# Side chain by side chain: a nanobody against ferredoxin

Ferredoxin target: MDPVYVILTSKPGVFRTEADQGAVDILETYDYAFYGRALAVYCIARLHGDTKLVVTEETPPYVVNRVPSKFLEKFASVEAARKELAHLTRFGSMESTLTLRPGAVAAEH

Starting nanobody, numbered sequentially along the chain: EVQLLESGGGEVQPGGSLRLSCAASGFLSDIVLDSWYRQAPGKQREWVSVINRRGITAYAESVKGRFTISRDNAKNTLYLQMSSLRAEDTAVYYCAKSHNYNAVSHADYWGQGTLVTVKP

Computed backbone of the complex, before any changes:
């Protein structure tokens, strides 16, 4: 059974993305900053099958959308997903950074 | 700066069809997600459809099988083909573009909206 990987996005103070642990495994978490300002959090996750992600706006009225995993761009490996994140964040500016959070790679099991 | 302009809205009878267009201008190279939303009077804005950079689509259950999202990258234009229209499809329709892979609820750029009215 071939693993399928996705990139999940949250923006602090704007919206958050949640998924059941049984539906995805979060493998790596990256903080994206532009001119030192935190703009997004990206998670590389293993997707275990079709599911709905819960995307919640963090301002009133806190709208919730259930997003079918079907439309998410899929990657065959964590490395492919990392390359995509690097390309996405490099094309914008030299003043942007993508920083791996410590401990997220603990998915060594 | 990205600017989005919807067109193609109007009045239509139940069972009718309309095609909405969304012309985009500005710097688009970092856009990973194109979407349509709608907001009926007195209701929350709701997601309608999405298309990613690979052309993979998803639809809200209320419109699946009746609406089709598509994109012409050469013209920087997003489309929503609506068919089998019903009274409950009456709403202002918005196109949206995002830098985020799954941000269907909060996009980075929004159009001004185009009104679709389905009258009995």
């Amino acid at each position: 059974m071939d693993p399928v990987y996705v990139i999940l996005t949250s923006k602090p103070g704007v919206f958050r993305t949640e998924a059941d642990q049984g539906a995805v495994d979060i493998l790596e978490t990256y903080d994206y900053a532009f001119y030192g300002r935190a703009l997004a959090v990206y998670c590389i996750a293993r997707l275990h099958g079709d599911t709905k992600l819960v995307v919640t706006e963090e301002t009133p009225p806190y709208v919730v959308n259930r997003v079918p995993s079907k439309f998410l761009e899929k990657f065959a490996s964590v490395e492919a997903a990392r390359k995509e994140l690097a390309h996405l964040t490099r094309f914008g500016s030299m003043e942007s950074t993508l920083t791996l959070r410590p401990g997220a790679v603990a998915a060594e099991h | 700066e990205v600017q989005l302009l919807e067109s193609g809205g109007g009045e239509v009878q139940p069972g009718g069809s309309l095609r909405l267009s969304c012309a985009a201008s500005g710097f688009l190279s970092d856009i990973v997600l194109d979407s349509w939303y709608r907001q009926a009077p007195g209701k929350q804005r709701e997601w309608v459809s999405v298309i990613n950079r690979r052309g993979i689509t998803a639809y809200a259950e209320s419109v699946k099988g009746r609406f089709t999202i598509s994109r012409d990258n050469a013209k920087n234009t997003l489309y929503l083909q609506m068919s089998s229209l019903r009274a409950e499809d009456t709403a202002v329709y918005y196109c949206a573009k995002s830098h985020n892979y799954n941000a269907v609820s909060h996009a980075d750029y929004w159009g001004q909206g185009t009104l679709v009215t389905v009258k009995p």

All structures here are computer models, and the effects on binding are predicted from them rather than measured.

## Step 1: N102F

N102, in the nanobody's CDR3 loop, rests against target L8 and T9 and hydrogen-bonds to T17 and the backbone of T9. What happens when phenylalanine takes its place?

Prediction: The modelled interface deteriorates, so the starting design remains the baseline, the best design so far. The variant has no reliable pose, although a rigid aromatic ring may simply fit this spot poorly.

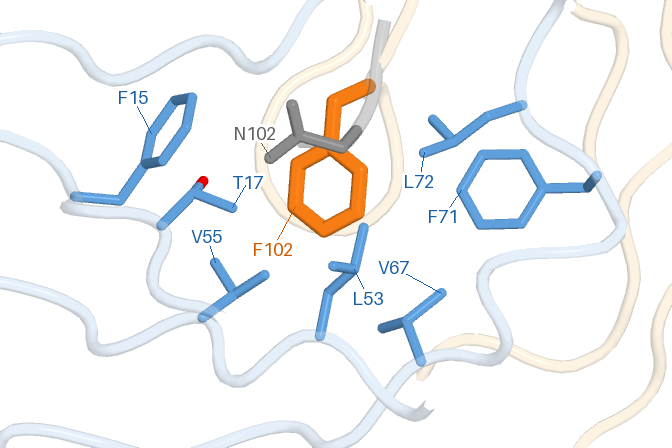
N102F, with the old side chain in gray, the new one in orange and target residues, including F15, T17 and F71, in blue. Here and below, any dashes link polar atoms that lie close in one sampled model; the text counts only contacts that most of the models share.

## Step 2: R54K and Y101D

In CDR2, R54 forms a salt bridge with target E73. In CDR3, Y101 lies against target I7, E84 and L88 and hydrogen-bonds to E84. How do lysine at 54 and aspartate at 101 fare?

Prediction: Predicted affinity is lower, and the baseline stands. The new contacts are uncertain. Lysine preserves the positive charge, while aspartate removes a ring and could repel target E84, but the two effects are not separated here.

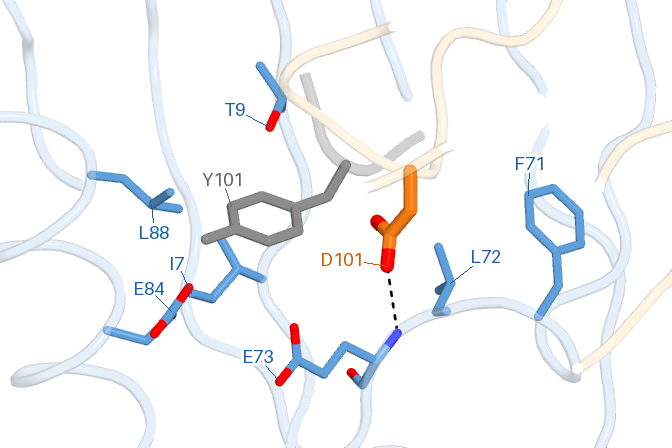
Y101D among target residues including I7, E84 and L88.

## Step 3: R54Y and S105K

Tyrosine replaces the arginine paired with target E73, and lysine replaces CDR3's S105, which touches target E57 and N65. Does moving a positive charge between loops matter?

Prediction: The pair is a predicted loss and is set aside. Lysine might seem a natural partner for target E57, but there is no dependable structure to show where it goes or which substitution is costly.

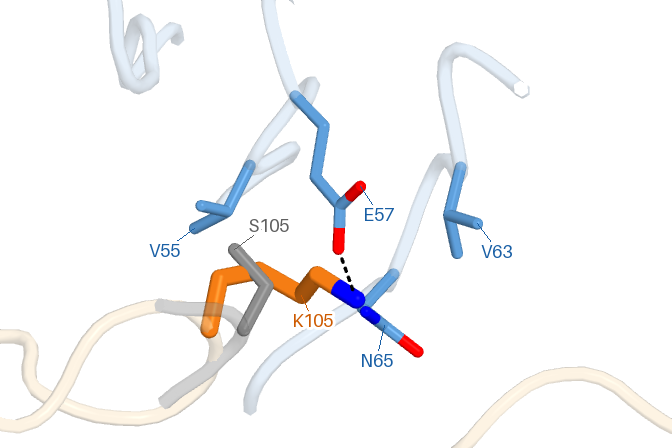
S105K with target V55, E57, V63 and N65.

## Step 4: Y101R and N102L

Binder Y101 contacts target I7, E84 and L88, while its neighbor N102 hydrogen-bonds to target T9 and T17. What if they become arginine and leucine?

Prediction: This variant is less likely to bind, by the model, and the baseline is unchanged. Its placement is unreliable. Losing the ring beside target I7 could contribute, though neither substitution can be blamed alone.

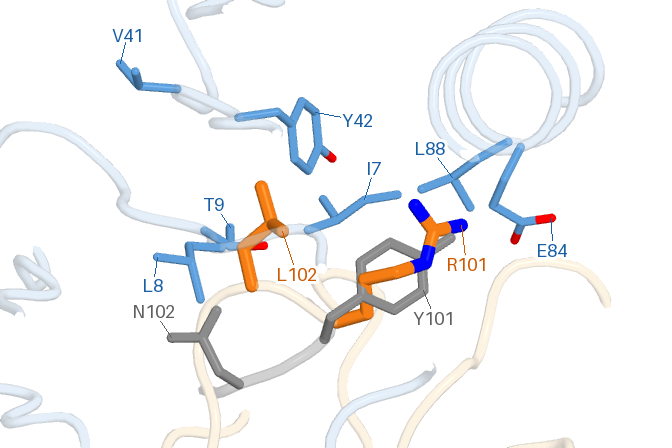
Y101R and N102L laid onto the baseline's pose, near target I7, T9, E84 and L88.

## Step 5: N100S

CDR3's N100 sits against T9 and F15 in the target's strands. Serine is also polar, but shorter. What does trimming this side chain do?

Prediction: A large predicted gain makes N100S part of the baseline. S100 keeps only the T9 contact, and the nanobody shifts. In CDR1, F27 now meets target F34, and D30 touches and hydrogen-bonds to target Y32. Meanwhile, binder L33 and V50 leave target F71, and framework W47 leaves target P68. The smaller side chain probably lets the nanobody settle into a position that engages CDR1.

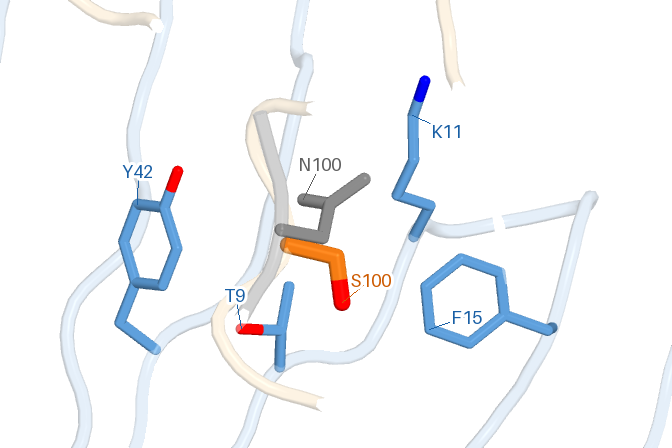
N100S with target T9, K11, F15 and Y42.

## Step 6: D30V and S100H

Binder D30 hydrogen-bonds to target Y32, and binder S100 touches target T9. How does the interface respond to valine at 30 and histidine at 100?

Prediction: It deteriorates sharply in the model, and neither substitution is kept. V30 only grazes target L88 and F91, while H100 presses against target T9, K11 and F15. Crowding at 100 and the lost Y32 bond are both plausible causes.

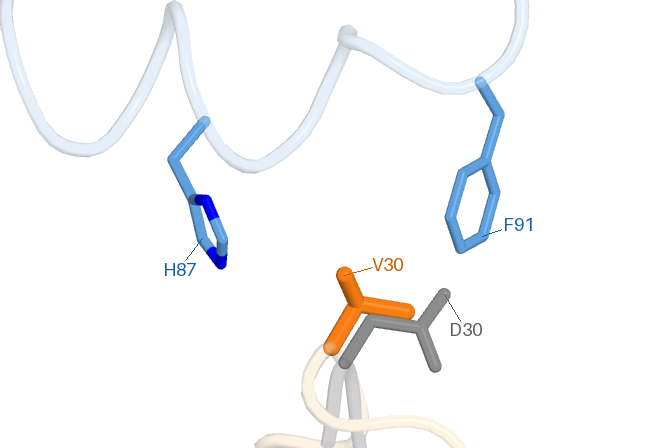
D30V near target H87 and F91, with the old binder laid onto the new pose.

## Step 7: S29E and R54D

CDR1's S29 brushes target H87, L88 and G92, and in this baseline binder R54 forms salt bridges with target E73 and E84. What comes of making both positions acidic?

Prediction: The variant is predicted to bind far more weakly and is dropped. E29 finds no lasting partner, and D54 sits close to target E73, where like charges probably repel. The nanobody also shifts, regaining contacts with target F71 while CDR1 lets go of target Y32 and F34.

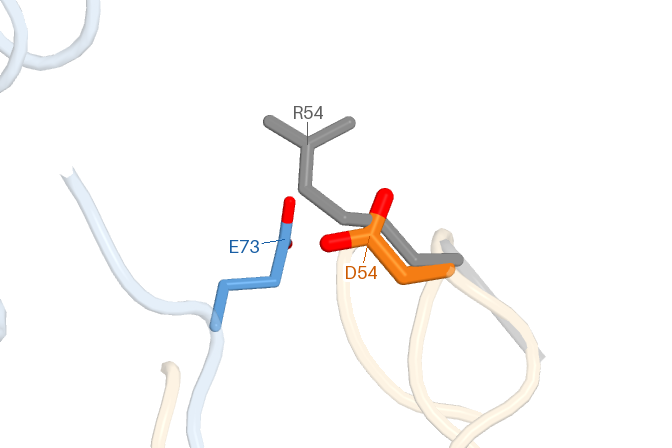
R54D beside target E73, with the old binder laid onto the new pose.

## Step 8: R53Y

CDR2's R53 lies along a target helix, making a salt bridge with E84 and a hydrogen bond to H87. How does tyrosine compare?

Prediction: Predicted affinity is much lower, so R53 stays. No trustworthy pose emerges, but a neutral tyrosine cannot form the salt bridge, which suggests that arginine's charge and reach matter here.

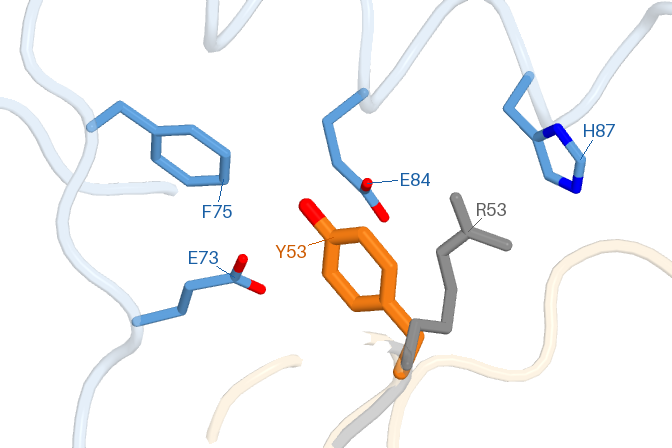
R53Y laid onto the baseline's pose, with target E73, F75, E84 and H87.

## Step 9: D30I and A58L

Binder D30 bonds to target Y32, and CDR2's small A58 touches target F71. What happens with isoleucine at 30 and leucine at 58?

Prediction: The modelled interface improves, and both substitutions join N100S in the baseline. I30 nestles against target F34, while L58 reaches target P68 as well as F71. Each puts a branched hydrocarbon against a nonpolar patch, so either or both could supply the benefit.

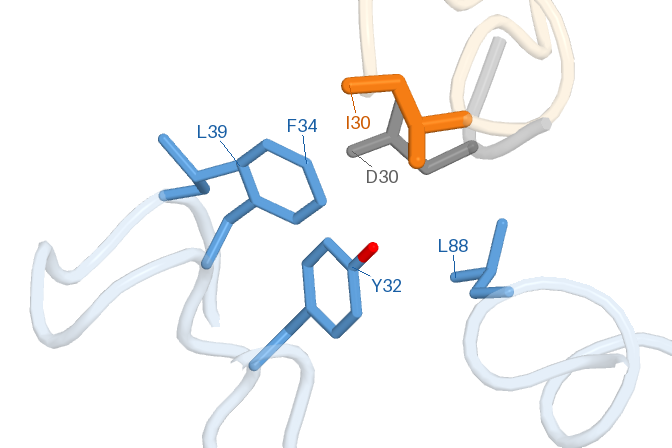
D30I with target Y32, F34, L39 and L88.

## Step 10: I56V and V104K

CDR2's I56 leans on target F71, and CDR3's V104 just reaches target V67. What is the effect of shortening the first and giving the second a charge?

Prediction: The result is a predicted loss, leaving the baseline as it is. Neither new residue holds a steady contact with the target. Valine may be too short to reach F71, and lysine is probably a poor match for nonpolar V67.

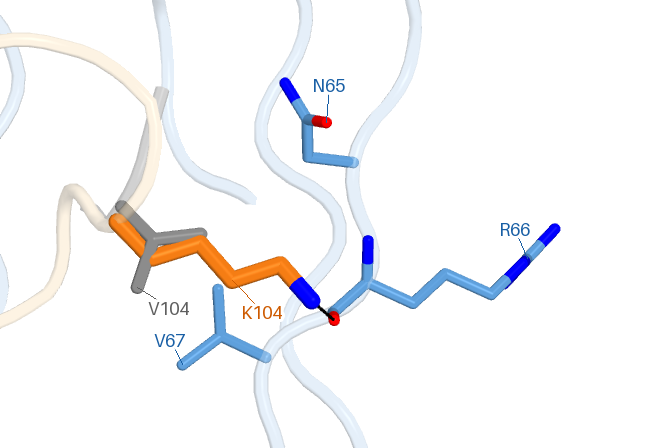
V104K with target N65, R66 and V67.

## Step 11: R54Y

Binder R54 rests against target E73 and pairs with its charge. What does tyrosine do here as the only substitution?

Prediction: Predicted affinity is about the same, and the baseline keeps arginine. Y54 lies against target E73, F75 and E84 and hydrogen-bonds to E84, which may offset the missing salt bridge. This casts suspicion on S105K in step 3, although the baseline there is different.

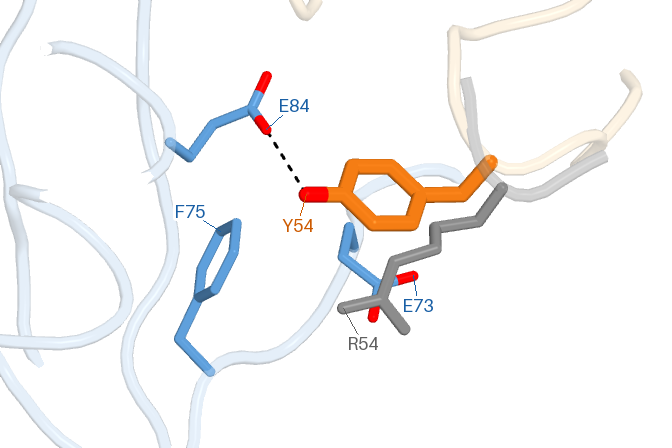
R54Y with target E73, F75 and E84.

## Step 12: H99L and H106L

In CDR3, H99 touches target L39 and hydrogen-bonds through its own backbone to target Y42, while H106 sits on target F15. What if both histidines become leucine?

Prediction: By the model, this nanobody is less likely to bind, and the pair is not carried forward. L99 preserves both interactions, whereas L106 trades target F15 for V14 and E57. Losing the contact between two rings may be the cost, but this step does not isolate it.

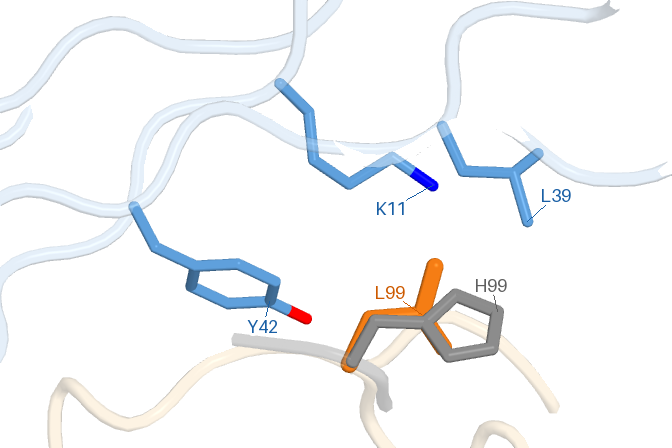
H99L with target K11, L39 and Y42.

## Step 13: N52S and R54G

CDR2's N52 touches target F71 and hydrogen-bonds to its backbone, while binder R54 pairs with target E73. How do two smaller residues, serine and glycine, perform?

Prediction: The modelled interface holds roughly level, so the baseline stays. S52 hydrogen-bonds to target E73, which G54 hardly reaches. Elsewhere, binder H99 gains a contact with target K11, and binder V104 with target F71. These additions may balance the lost salt bridge.

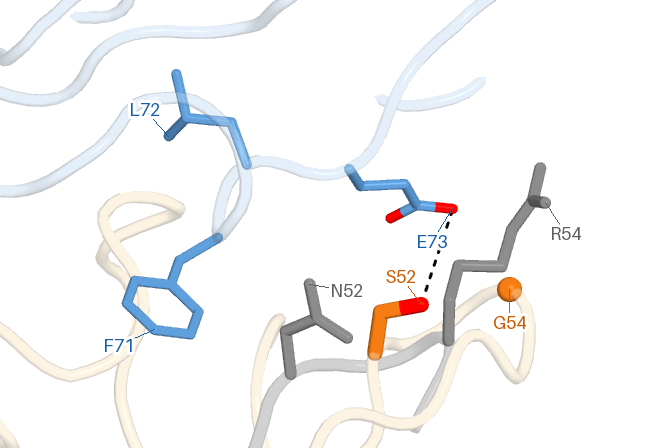
N52S and R54G with target F71, L72 and E73.

## Step 14: R54K

The binder arginine paired with target E73 now becomes lysine, with nothing else altered. Does the kind of positive side chain matter?

Prediction: There is little predicted change, and R54 is retained. K54 makes the same salt bridge, though binder F27 loses touch with target F34. Either positive group appears to serve, which makes Y101D the likelier source of the loss in step 2.

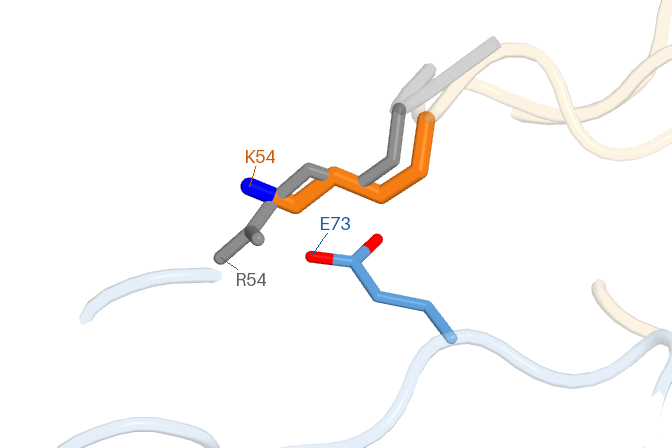
R54K beside target E73.

## Step 15: Y101H

Binder Y101 now sits among target I7, Y42, E84 and L85, hydrogen-bonding to E84 and, through its own backbone, to target T9. What happens with histidine's smaller ring?

Prediction: The variant is about as likely to bind, by the model, and tyrosine stays. H101 still touches I7 and bonds to E84. Binder F27 and I30 leave target F34, and binder H99 leaves target L39, but CDR1 picks up target H87, L88 and F91. A ring that can donate a hydrogen bond seems to cover the main job at 101.

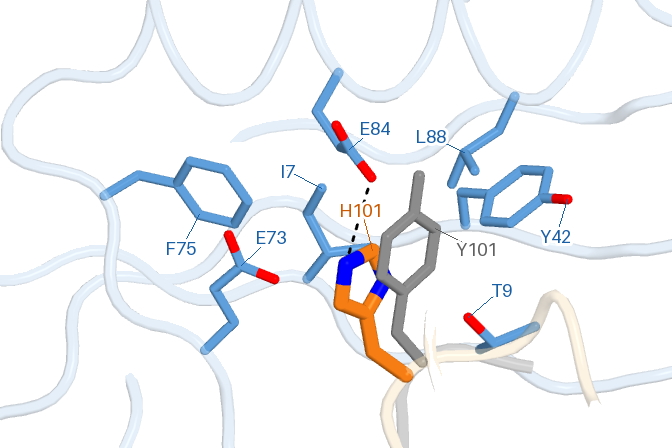
Y101H among target residues including I7, T9, Y42 and E84.

## Step 16: V104F

Binder V104 makes only a glancing contact with target V67. What does a larger hydrophobic side chain do here?

Prediction: Modelled binding is essentially unchanged, and the baseline keeps valine. F104 settles against target V67 and F71, and the contacts do not explain why this extra packing brings no benefit.

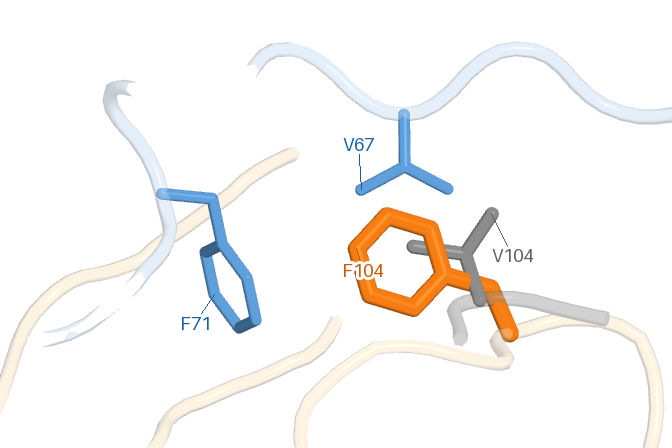
V104F with target V67 and F71.

## Step 17: N52S

Binder N52 lies against target F71 and bonds to its backbone. How does serine fare when binder R54 is left in place?

Prediction: This design is predicted to bind more tightly and becomes the baseline. S52 hydrogen-bonds to target E73. Binder R54 adds a contact with target F75 and a hydrogen bond to the backbone of target K74, while binder H99 reaches target K11. Serine may give the arginine room to lie more closely against the target, an opportunity that glycine at 54 cannot use in step 13.

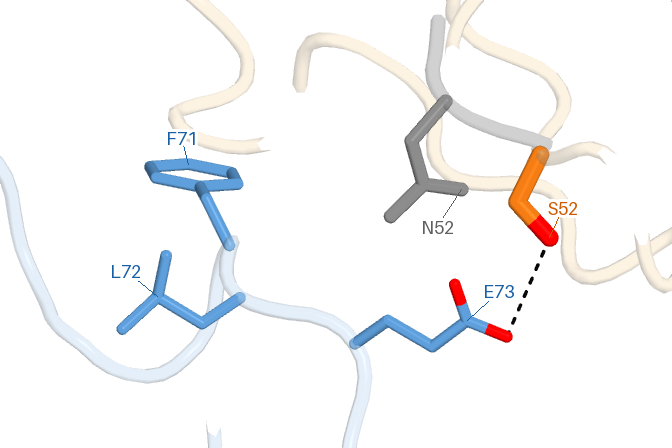
N52S with target F71, L72 and E73.

## Step 18: H99L and N102L

Binder H99 touches target K11 and L39, with its backbone bonded to target Y42. Binder N102 hydrogen-bonds to target T17 and the backbone of T9. What follows from placing leucine at both positions?

Prediction: Predicted affinity is higher, and both leucines enter the baseline. L99 keeps the L39 and Y42 interactions. L102 exchanges its hydrogen bonds for a hydrophobic cluster of target V67, F71 and L72, and binder A103 gains a backbone-to-backbone hydrogen bond with F71.

Burying L102 is a plausible explanation, though neither substitution is tested alone. Each also appears in a losing pair, in steps 4 and 12, so the accompanying substitutions seem to matter.

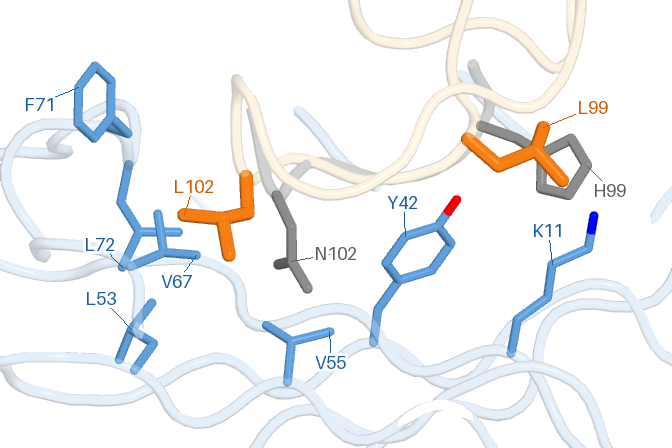
H99L and N102L with target residues including Y42, V67, F71 and L72.

## Step 19: I30P and S100M

Binder I30 now fits against target Y32, F34 and L39, and binder S100 still touches target T9. What do proline at 30 and methionine at 100 bring?

Prediction: The predicted loss is large, and the baseline stands. With no reliable pose, the reasons are tentative. Proline could distort CDR1, and methionine puts bulk where the small serine has fared best.

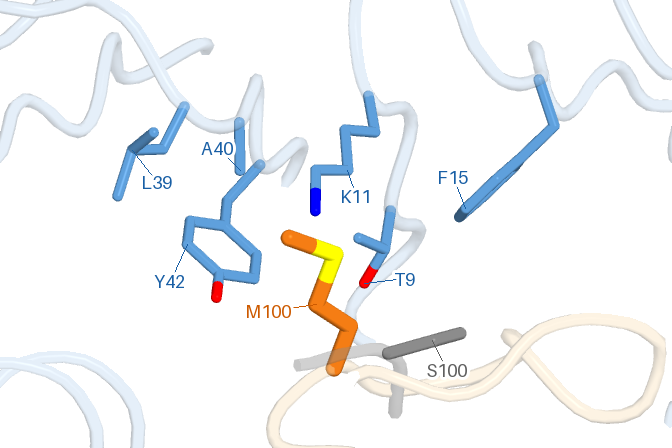
S100M laid onto the baseline's pose, near target T9, K11, F15 and Y42.

## The design with D30I, N52S, A58L, H99L, N100S and N102L

The design from step 18 ranks highest in the series. It is predicted to bind far more tightly than the starting nanobody, and its interface is modelled with confidence.

Final sequence: EVQLLESGGGEVQPGGSLRLSCAASGFLSIIVLDSWYRQAPGKQREWVSVISRRGITLYAESVKGRFTISRDNAKNTLYLQMSSLRAEDTAVYYCAKSLSYLAVSHADYWGQGTLVTVKP

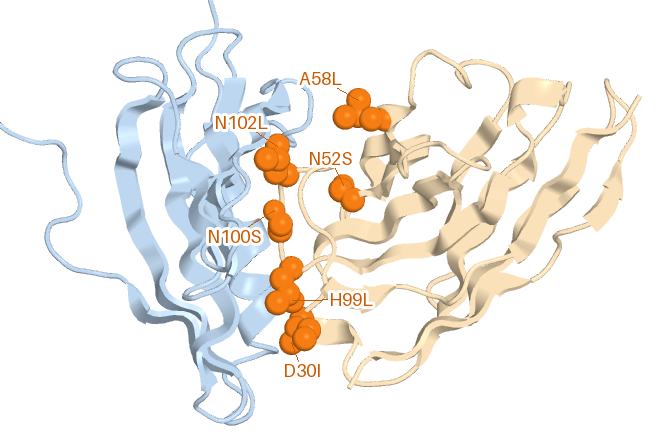
The whole final complex, with ferredoxin in pale blue, the nanobody in pale orange and the side chains that differ from the start as orange spheres.

## What ferredoxin wants from a binder

In CDR3, the predictions favor a small residue at 100, against target T9, where serine gives the only large gain. Next to it, they favor a hydrogen-bonding ring at 101, tyrosine or histidine, between target I7 and E84. Leucines at 99 and 102 do well together, meeting target L39 and the patch formed by V67, F71 and L72. The best design also keeps binder H106 on target F15 and binder D108 paired with target K11.

In CDR2, the predictions favor positive charges and hydrogen-bond donors facing the target's acids: arginine at 53 for target E84, and serine at 52 with arginine at 54 for target E73. Position 54 is fairly tolerant, with lysine and tyrosine each matching arginine while 52 is still asparagine. Isoleucine at 30 and leucine at 58, favored as a pair, cover the aromatic surfaces around target F34 and F71.

The clearest things to avoid, by the model, are tyrosine at 53 and, at least in the starting design, phenylalanine at 102. Paired substitutions also argue, less directly, against bulk at 100, acids at 54 or 101, lysine at 104 or 105, leucine at 106, a shorter side chain at 56 and proline at 30.